Substitutions in an antibody Fv against a DUF1902 domain-containing protein

The target was a DUF1902 domain-containing protein from Alphaproteobacteria, possibly a single domain of a longer chain.

Target sequence: MTYEVQQFTICDGWVNTWTVHHEDGSSAPETFPTEEEALAALAEFLSEIEEEIAAGQRDEDEGYTSDEFRIAKAGAP

The site centred on a helical stretch from target Glu35 to Glu50, where acidic residues lay beside a nonpolar patch formed by Leu39, Ala40, Leu42, Ala43 and Leu46. It also took in target Pro33 and Thr34 in the preceding loop, Met1 to Tyr3 at the N-terminus, and helical Ser66.

Starting Fv: VH: QVQLVQSGAEVKKPGSSVKVSCKASGYNLKSDIIHWVRQAPGQGLEWIGYILLILDKTEYNQKFKDKATITADESTNTAYMELSSLRSEDTAVYYCARYTLTPWYWGQGTLVTVSS VL: DIQMTQSPSTLSASVGDRVTITCSASSSIYEVHWYQQKPGKAPKLLIYTTSNLESGVPARFSGSGSGTEFTLTISSLQPDDFATYYCHQTDETPTTFGQGTKVEVK

The two are predicted to dock like this:
């Protein structure tokens, strides 16, 4: 059983928008073996965005809010 | 050097409340998962819940959802757990622990004793 | 919810013994973590992600397993190893611990 970070989209609802790119040129949705790892990955992502905004490297309107995301078992609607 | 330092032991009467603190040093706890775990005398470990400030998220073990309230203060880099309506069976050592990507790092524990 | 069941609950052993502690999960999980706890102390991590030895932990400790069955092994028990051991799953909430295995002097 794997877990993923899902983002809410208007057209498709909750979908995994995170992608792993492989050396052979293929790509796949990013997944995590445990819920805790997925949760920590989301926290790290949001922390990096906050740091970029605080440093002036990203506009505040290009940020994200936590309610746009959820942790789900991979492939769940 | 990363440390979690918890507040000192408490002796409380039944029906009262207690607030245990867990202060992080050496890093900012905003993006850490901060767990709370209890251990009654001679017993095993029970997970109470966690807080993750950057997500504005708390999650509780259903057993403790009406007993424990977990909060945190980013400005003091401190997590808190408040226990309400204390009873003698709430006597335990209460631990905080952090997770980011690697195994849990534990505070030293806070003994809460509930007696008349 | 995922239950973690340790076996045995208590183990009497002598210095030099090989000790094996088993942890069974009620459903398949990716990994377990193992902790040692001595009276009056917080749990100390020994093994994370099933088989990785935490820094500073003696090489006589090892972990293995997959699915629903996981083991902690102490190859040659030392006096410092008399303690209680817990397995721990973090696959999903509520995160759960085994009930503990007390390793005591025979």
């Amino acid at each position: 059983m794997t877990y993923e970070v899902q983002q809410f989209t208007i057209c498709d609802g909750w979908v995994n928008t995170w992608t792993v790119h492989h050396e052979d040129g293929s790509s796949a949705p990013e997944t995590f073996p445990t819920e805790e790892e997925a949760l920590a990955a989301l926290a790290e992502f949001l922390s990096e965005i906050e740091e970029e905004i605080a440093a002036g490297q990203r506009d505040e309107d290009e940020g994200y809010t936590s309610d746009e995301f959820r942790i789900a078992k991979a492939g769940a609607p | 050097q990363v440390q979690l330092v918890q507040s000192g032991a408490e002796v409380k009467k039944p029906g009262s409340s207690v607030k245990v603190s867990c202060k992080a040093s050496g890093y900012n706890l905003k993006s850490d998962i901060i767990h709370w775990v209890r251990q009654a005398p001679g017993q095993g470990l029970e997970w109470i819940g966690y807080i993750l400030l950057i997500l504005d998220k708390t999650e509780y073990n259903q057993k403790f959802k009406d007993k424990a309230t977990i909060t945190a203060d980013e400005s003091t880099n401190t997590a808190y757990m408040e226990l309400s309506s204390l009873r003698s069976e709430d006597t335990a050592v209460y631990y905080c622990a952090r997770y980011t990507l690697t195994p849990w790092y534990w505070g030293q524990g806070t003994l809460v004793t509930v007696s008349s | 919810d995922i239950q973690m069941t340790q076996s045995p609950s208590t183990l009497s052993a002598s210095v030099g013994d090989r000790v094996t502690i088993t942890c069974s999960a009620s459903s398949s999980i990716y990994e377990v973590h193992w902790y040692q706890q001595k009276p009056g102390k917080a749990p100390k991590l020994l093994i994370y992600t099933t088989s990785n030895l935490e820094s500073g932990v003696p090489a006589r400790f090892s972990g293995s397993g997959s699915g629903t069955e996981f083991t902690l092994t102490i190859s040659s028990l030392q006096p410092d190893d008399f303690a209680t051991y817990y397995c721990h799953q973090t696959d999903e909430t509520p995160t759960t611990f085994g009930q503990g295995t007390k390793v005591e002097v025979k």

Residues are numbered sequentially along each chain, not by an antibody numbering scheme. All structures and binding outcomes below were computed by a predictive model, not measured.

Trial 1. Heavy-chain p.Tyr99Phe, light-chain p.Tyr30Phe and light-chain p.Thr93Val together were predicted to impair binding severely relative to the starting design. Heavy-chain Tyr99 in CDR-H3 had rested against target Glu36 and Ala40, and light-chain Tyr30 in CDR-L1 against target Pro33 and Thr34. The backbone of light-chain Thr93 in CDR-L3 had hydrogen-bonded to target Glu35. Each substitution removed a hydroxyl, but the variant could not be placed reliably on the target, and none could be singled out.

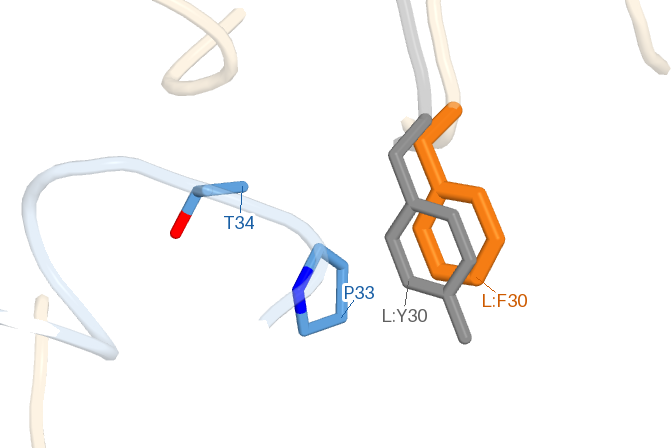
Light-chain p.Tyr30Phe beside target Pro33 and Thr34, with the old side chain gray, the new one orange and target residues blue. These views use one predicted model apiece and draw its polar contacts as dashes; only those that persist from model to model count as bonds in the text.

Trial 2. With light-chain p.Asp91Arg in CDR-L3, predicted affinity was much lower. Asp91 had used its backbone to hydrogen-bond with target Tyr3 and the backbone of target Glu35. The variant's binding mode was uncertain. A positive charge might seem suited to an acidic target, but arginine may have been too long, or unsuitably charged, for this closely held position.

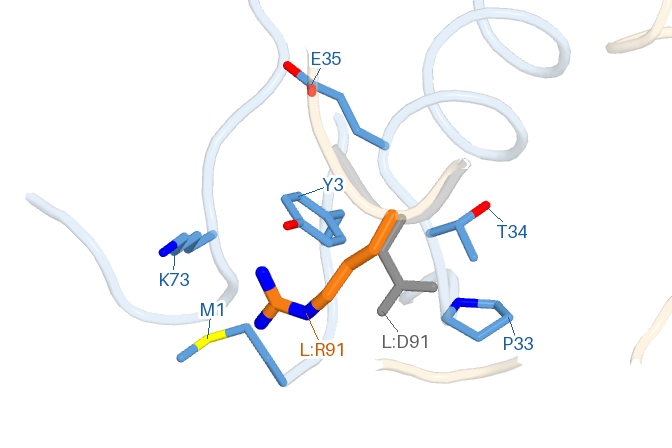
Light-chain p.Asp91Arg, laid onto the earlier design's pose, with target Met1, Tyr3, Pro33, Thr34, Glu35 and Lys73.

Trial 3. Heavy-chain p.Leu55Phe in CDR-H2 was expected to reduce affinity. Leu55 had lain against target Leu39, Leu42, Leu46 and Ser66, with a hydrogen bond from its backbone to that serine. No dependable complex emerged with phenylalanine. The side chain remained hydrophobic, so the bulk of the rigid ring was a plausible cause.

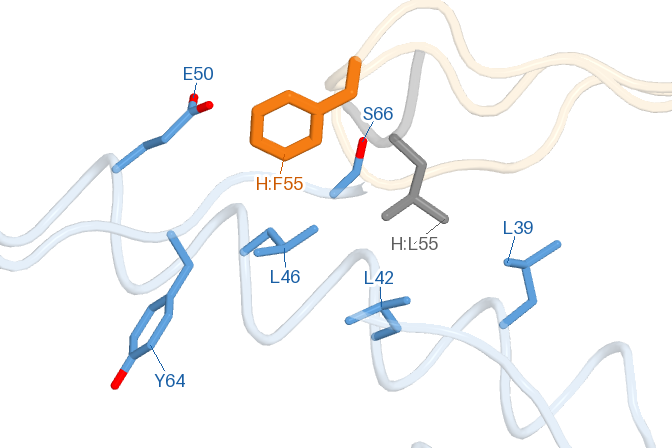
Heavy-chain p.Leu55Phe with target Leu39, Leu42, Leu46 and Ser66.

Trial 4. Heavy-chain p.Ile54Asp, also in CDR-H2, was predicted to impair binding greatly. Ile54 had covered target Ala43, Leu46, Ser47 and Glu50, and the variant had no well-defined position on the target. Aspartate would have put a carboxylate against a largely nonpolar surface and near target Glu50, probably incurring both desolvation and charge repulsion.

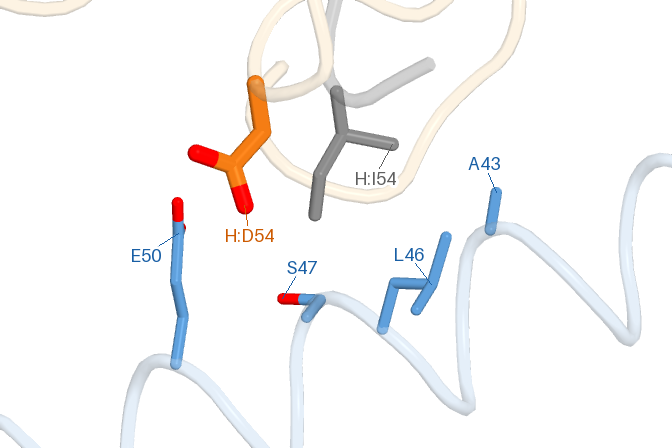
Heavy-chain p.Ile54Asp with target Ala43, Leu46, Ser47 and Glu50.

Trial 5. Predicted affinity was far lower after light-chain p.Glu31Gln in CDR-L1. Glu31 had contacted target Thr34 while sitting near the like charge of target Glu37. An amide of similar size might have been expected to relieve that repulsion, yet the complex could no longer be modelled with confidence. The contacts did not explain this result.

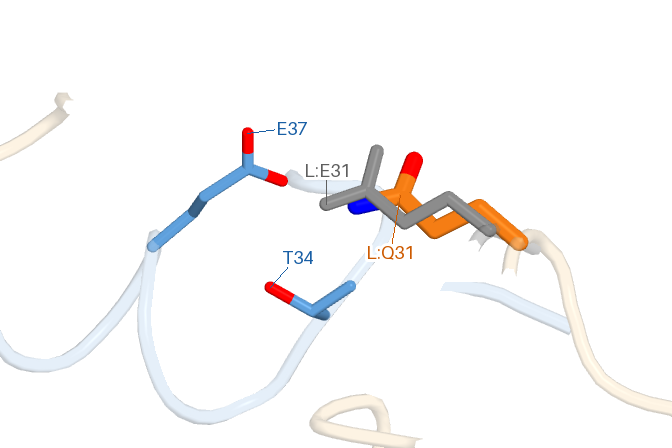
Light-chain p.Glu31Gln with target Thr34 and Glu37.

Trial 6. The heavy-chain combination p.Tyr50Gln, p.Leu55Ile and p.Leu101Met was expected to reduce affinity sharply. Tyr50 in CDR-H2 had leaned on target Leu39, Leu55 had met the target's leucine patch, and Leu101 in CDR-H3 had only grazed target Ala40. The variant's placement was unresolved. Added polarity at position 50 or β-branching at position 55 could have disturbed the fit, but the effects were not separable.

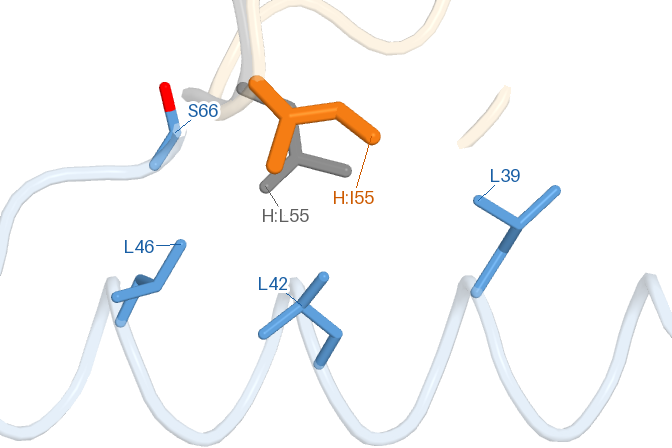
Heavy-chain p.Leu55Ile with target Leu39, Leu42, Leu46 and Ser66.

Trial 7. Pairing heavy-chain p.Leu52Tyr with p.Leu55Tyr gave a much lower predicted affinity. Leu52 had contacted target Leu39 and Ala43, adjoining the surface under Leu55. No reliable arrangement was found for the variant. Two aromatic rings may have crowded CDR-H2 against the helix, in keeping with the phenylalanine result in trial 3.

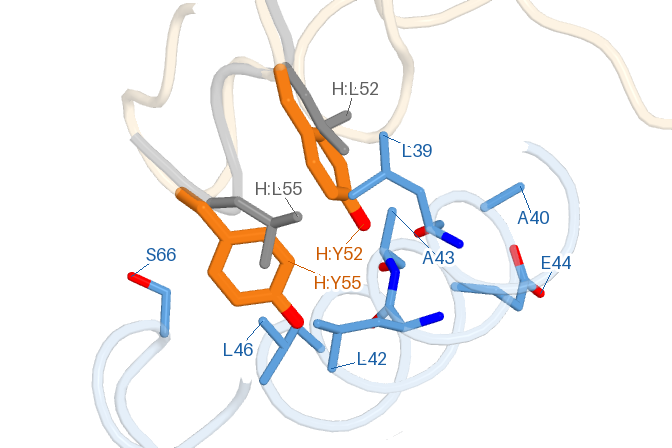
Heavy-chain p.Leu52Tyr and p.Leu55Tyr, laid onto the earlier design's pose, with target Leu39, Leu42, Ala43, Leu46 and Ser66.

Trial 8. Heavy-chain p.Leu55Gln and p.Thr100Met were together predicted to impair binding markedly. The first put a polar amide where leucine had met the target's leucines. The second lengthened a CDR-H3 residue that had made only marginal contact with target Ala40. Either could have been unfavorable, and the model gave no trustworthy geometry to distinguish them.

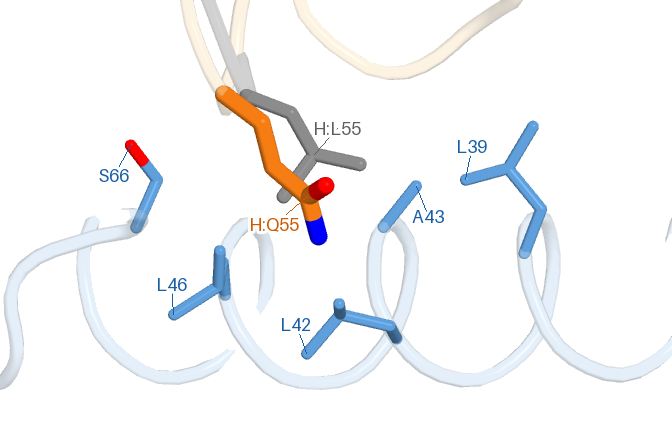
Heavy-chain p.Leu55Gln, laid onto the earlier design's pose, with target Leu39, Leu42, Ala43, Leu46 and Ser66.

Trial 9. Light-chain p.Thr93Met was expected to enhance affinity. Methionine kept the backbone hydrogen bond to target Glu35 and added close contact with target Glu35 and Glu36, although heavy-chain Ile33 lost its contact with target Leu39. Glutamate has a nonpolar stretch beneath its carboxylate, which a long, flexible side chain could plausibly cover better than threonine. This variant replaced the starting design as the current lead.

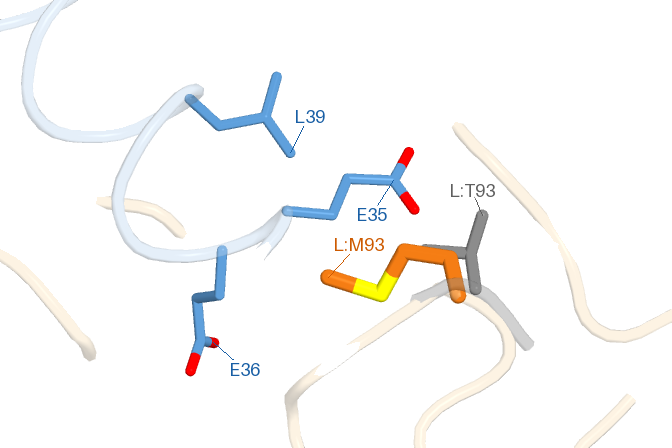
Light-chain p.Thr93Met with target Glu35, Glu36 and Leu39.

Trial 10. Light-chain p.Tyr30Phe, this time alone, left predicted affinity essentially unchanged. Both rings rested on target Pro33, suggesting that the hydroxyl contributed little. This pointed toward the other substitutions as the source of the loss in trial 1, although the background had since changed. The current lead kept its tyrosine.

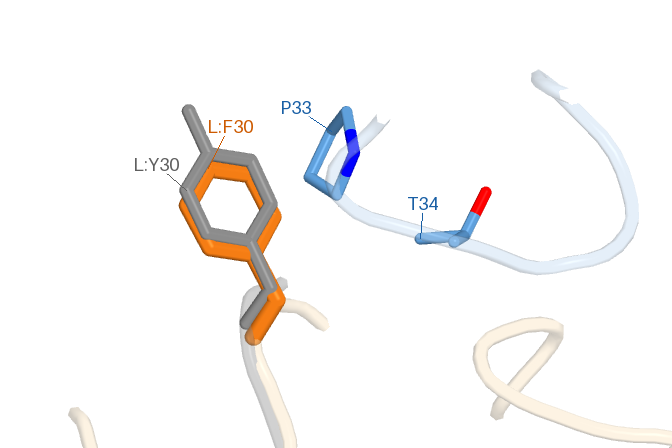
Light-chain p.Tyr30Phe with target Pro33 and Thr34.

Trial 11. For heavy-chain p.Ile54Met combined with light-chain p.Thr90Ile, predicted affinity was lower. Methionine covered the same target residues as isoleucine: Ala43, Leu46, Ser47 and Glu50. In CDR-L3, light-chain Thr90 had sat against target Glu36, whereas isoleucine only brushed target Thr34, Glu35 and Glu36. Heavy-chain Ile33 gained contact with target Glu36 and Leu39. The looser fit at light-chain position 90 was a possible cause, but a cost from the more flexible methionine could not be excluded.

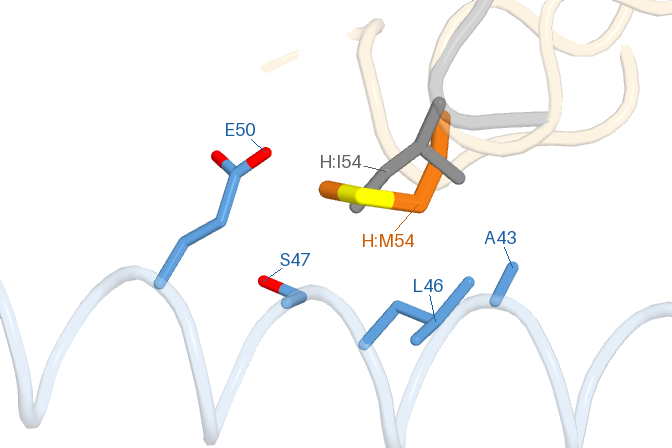
Heavy-chain p.Ile54Met with target Ala43, Leu46, Ser47 and Glu50.

Trial 12. Heavy-chain p.Ile33Ser and p.Tyr50Asn with light-chain p.Glu92Asn were expected to reduce affinity greatly. In the current lead, heavy-chain Ile33 in CDR-H1 had contacted target Ala40, heavy-chain Tyr50 had contacted target Leu39, and light-chain Glu92 had formed a salt bridge with target Lys73. The variant could not be positioned with confidence. Losing nonpolar surface and a charge pair at once may have been too much, though the share of each was unknown.

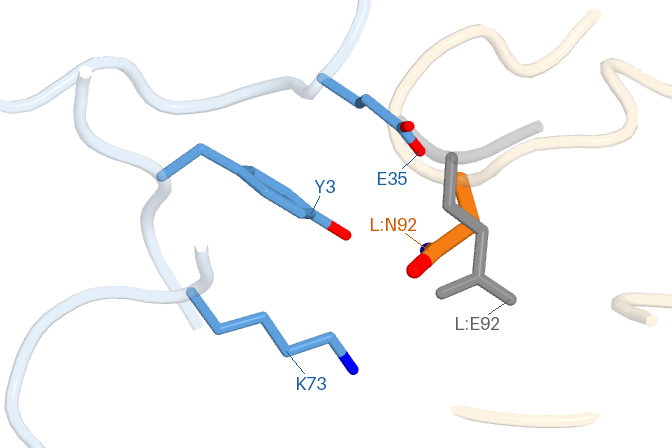
Light-chain p.Glu92Asn, laid onto the earlier design's pose, with target Tyr3, Glu35 and Lys73.

Trial 13. Heavy-chain p.Tyr99His was predicted to impair binding. Tyrosine had spanned target Glu36 and Ala40, while histidine reached only Glu36. Heavy-chain Ile33 regained contact with target Leu39, apparently without compensating. The smaller, more polar ring probably covered this part of the helix less well.

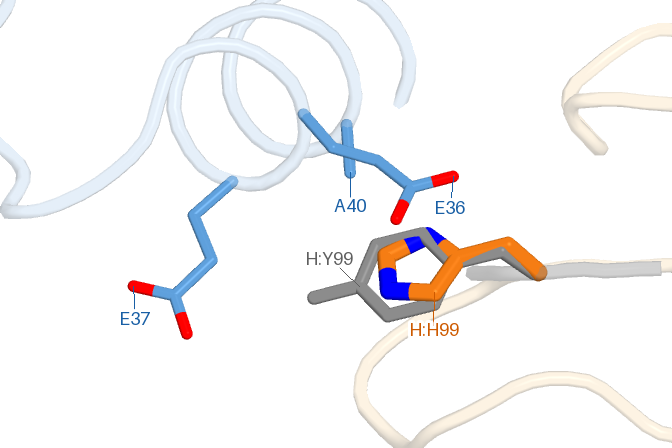
Heavy-chain p.Tyr99His with target Glu36, Glu37 and Ala40.

Trial 14. Predicted affinity stayed about the same with heavy-chain p.Leu55Ala, and the current lead was retained. Leucine's contact with target Leu42 disappeared, while the alanine backbone hydrogen-bonded to target Ser66. Heavy-chain Lys57 exchanged contact with target Leu39 for a hydrogen bond to the backbone of target Phe69. Heavy-chain Ile33 picked up target Leu39, and light-chain Tyr30 picked up target Thr34. Position 55 thus seemed to tolerate a smaller side chain more readily than a larger one, perhaps because other contacts could adjust.

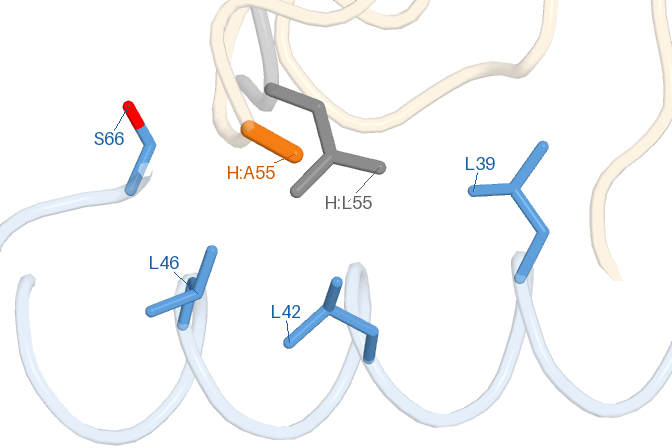
Heavy-chain p.Leu55Ala with target Leu39, Leu42, Leu46 and Ser66.

Trial 15. Heavy-chain p.Ser31Ala together with light-chain p.Tyr30Asn was predicted to improve binding. Heavy-chain position 31 in CDR-H1 only skimmed target Ala43 and Ser47, before and after. Light-chain Asn30 preserved the contact with target Pro33 and added hydrogen bonds to the backbone of target Met1 and Pro33, while heavy-chain Ile33 recovered target Leu39. A short amide able to reach exposed backbone was the likelier explanation, although it was not tested alone. Both substitutions were carried into the current lead.

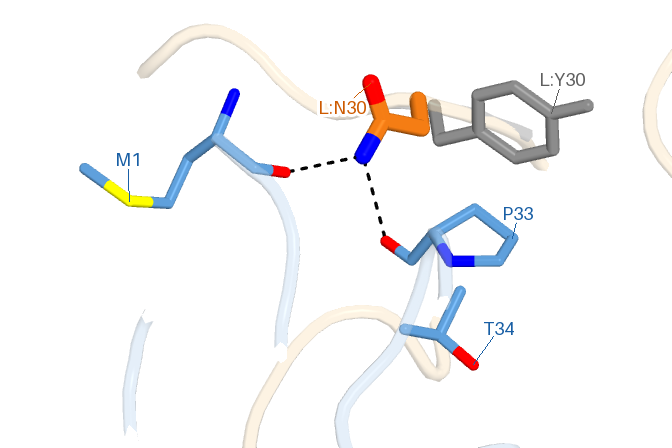
Light-chain p.Tyr30Asn with target Met1, Pro33 and Thr34.

Trial 16. Heavy-chain p.Lys57Ile with light-chain p.Asn30Gln and p.Thr90Asn gave a far lower predicted affinity. Heavy-chain position 57 in CDR-H2 remained at the fringe of target Leu39. Light-chain Gln30 still contacted target Pro33 but hydrogen-bonded only to the backbone of target Met1. Light-chain Asn90 stayed against target Glu36 and added a hydrogen bond to it. Heavy-chain Ile33 and Leu55 gained target Glu36 and Leu46, respectively, and the like-charge approaches to target Glu35 and Glu37 disappeared. These mostly favorable-looking changes did not account for so large a loss, though the missing bond to Pro33 or the removal of a positive charge may have contributed.

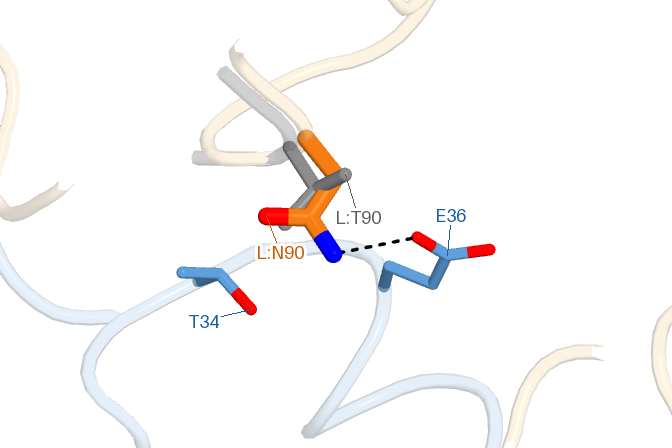
Light-chain p.Thr90Asn with target Thr34 and Glu36.

Trial 17. Heavy-chain p.Ile33Phe plus light-chain p.Met93Ser was expected to reduce affinity substantially. Phenylalanine kept target Leu39 and Ala40 and extended to target Glu36, but heavy-chain Tyr50 and Leu52 both lost target Leu39. Serine held no consistent contact, giving up methionine's hold on target Glu35 and Glu36, including the backbone hydrogen bond. Heavy-chain Glu59 also no longer lay near target Glu35. The loss fitted the value of methionine seen in trial 9, though the ring may also have displaced its neighbors.

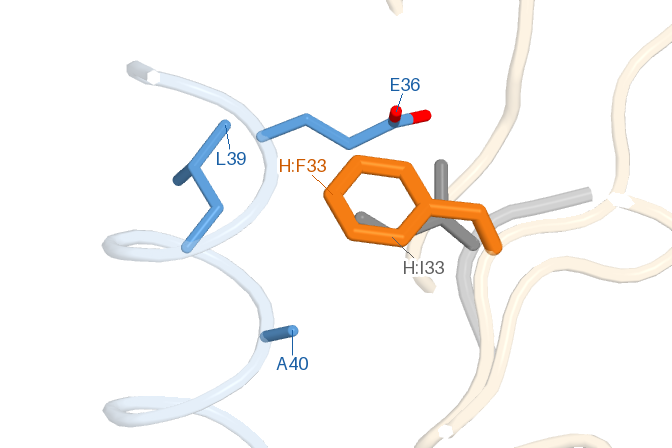
Heavy-chain p.Ile33Phe with target Glu36, Leu39 and Ala40.

Trial 18. With heavy-chain p.Tyr50Leu and p.Leu52Ile and light-chain p.Asp91Gln, predicted affinity was higher. Heavy-chain Leu50 lacked tyrosine's contact with target Leu39, and Ile52 kept Leu39 but released target Ala43, which heavy-chain Leu55 took up. Light-chain Gln91 retained the backbone hydrogen bonds to target Tyr3 and Glu35, traded contact with target Thr34 for Tyr3, and added hydrogen bonds to the backbone of target Met1 and Pro33. Light-chain Asn30 no longer rested on Pro33 but kept its hydrogen bonds. The neutral amide at position 91 plausibly supplied the gain, though no variant isolated it. All three substitutions were kept.

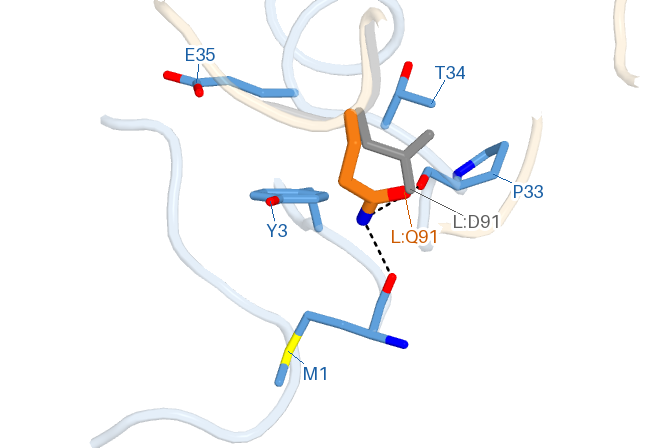
Light-chain p.Asp91Gln with target Met1, Tyr3, Pro33, Thr34 and Glu35.

The design from trial 18 was the best overall, with a confidently modelled interface and much higher predicted affinity than the start. It carried heavy-chain p.Ser31Ala, p.Tyr50Leu and p.Leu52Ile, and light-chain p.Tyr30Asn, p.Asp91Gln and p.Thr93Met.

Final Fv: VH: QVQLVQSGAEVKKPGSSVKVSCKASGYNLKADIIHWVRQAPGQGLEWIGLIILILDKTEYNQKFKDKATITADESTNTAYMELSSLRSEDTAVYYCARYTLTPWYWGQGTLVTVSS VL: DIQMTQSPSTLSASVGDRVTITCSASSSINEVHWYQQKPGKAPKLLIYTTSNLESGVPARFSGSGSGTEFTLTISSLQPDDFATYYCHQTQEMPTTFGQGTKVEVK

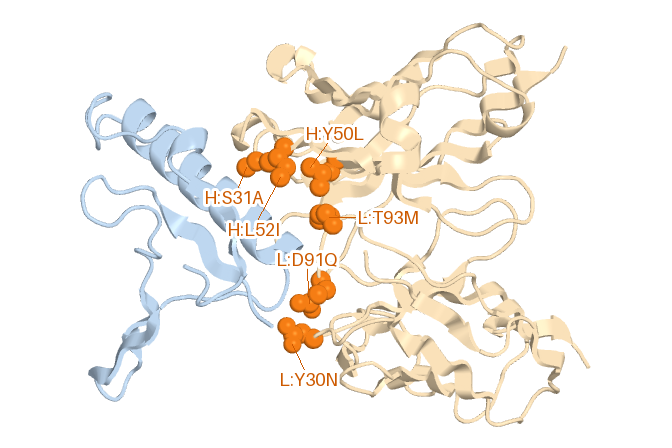
The final complex, with the target pale blue, the Fv pale orange and side chains that differ from the start shown as orange spheres.

The predictions favored aliphatic side chains of moderate size over the target's nonpolar patch from Leu39 to Leu46, supplied by heavy-chain Ile33, Ile52, Ile54 and Leu55, with alanine also tolerated at position 55. They favored heavy-chain Tyr99 across target Glu36 and Ala40, and light-chain Met93 along target Glu35 and Glu36. Hydrogen bonds from heavy-chain His35 and Trp104 to target Glu36, and the salt bridge from heavy-chain Lys30 to target Glu50, were present in both the starting and final designs but were never tested by substitution.

At the target's Met1 and Pro33, the favored designs offered neutral amides to the backbone, from light-chain Asn30 and Gln91, while the CDR-L3 backbone bonded to target Tyr3 and Glu35. The predictions argued against aspartate at heavy-chain position 54, an aromatic ring at heavy-chain position 55, histidine at heavy-chain position 99 and arginine at light-chain position 91. They also favored keeping light-chain Glu31 despite its proximity to target Glu37, so neither adding positive charge nor removing negative charge was a dependable route to higher predicted affinity on this acidic target.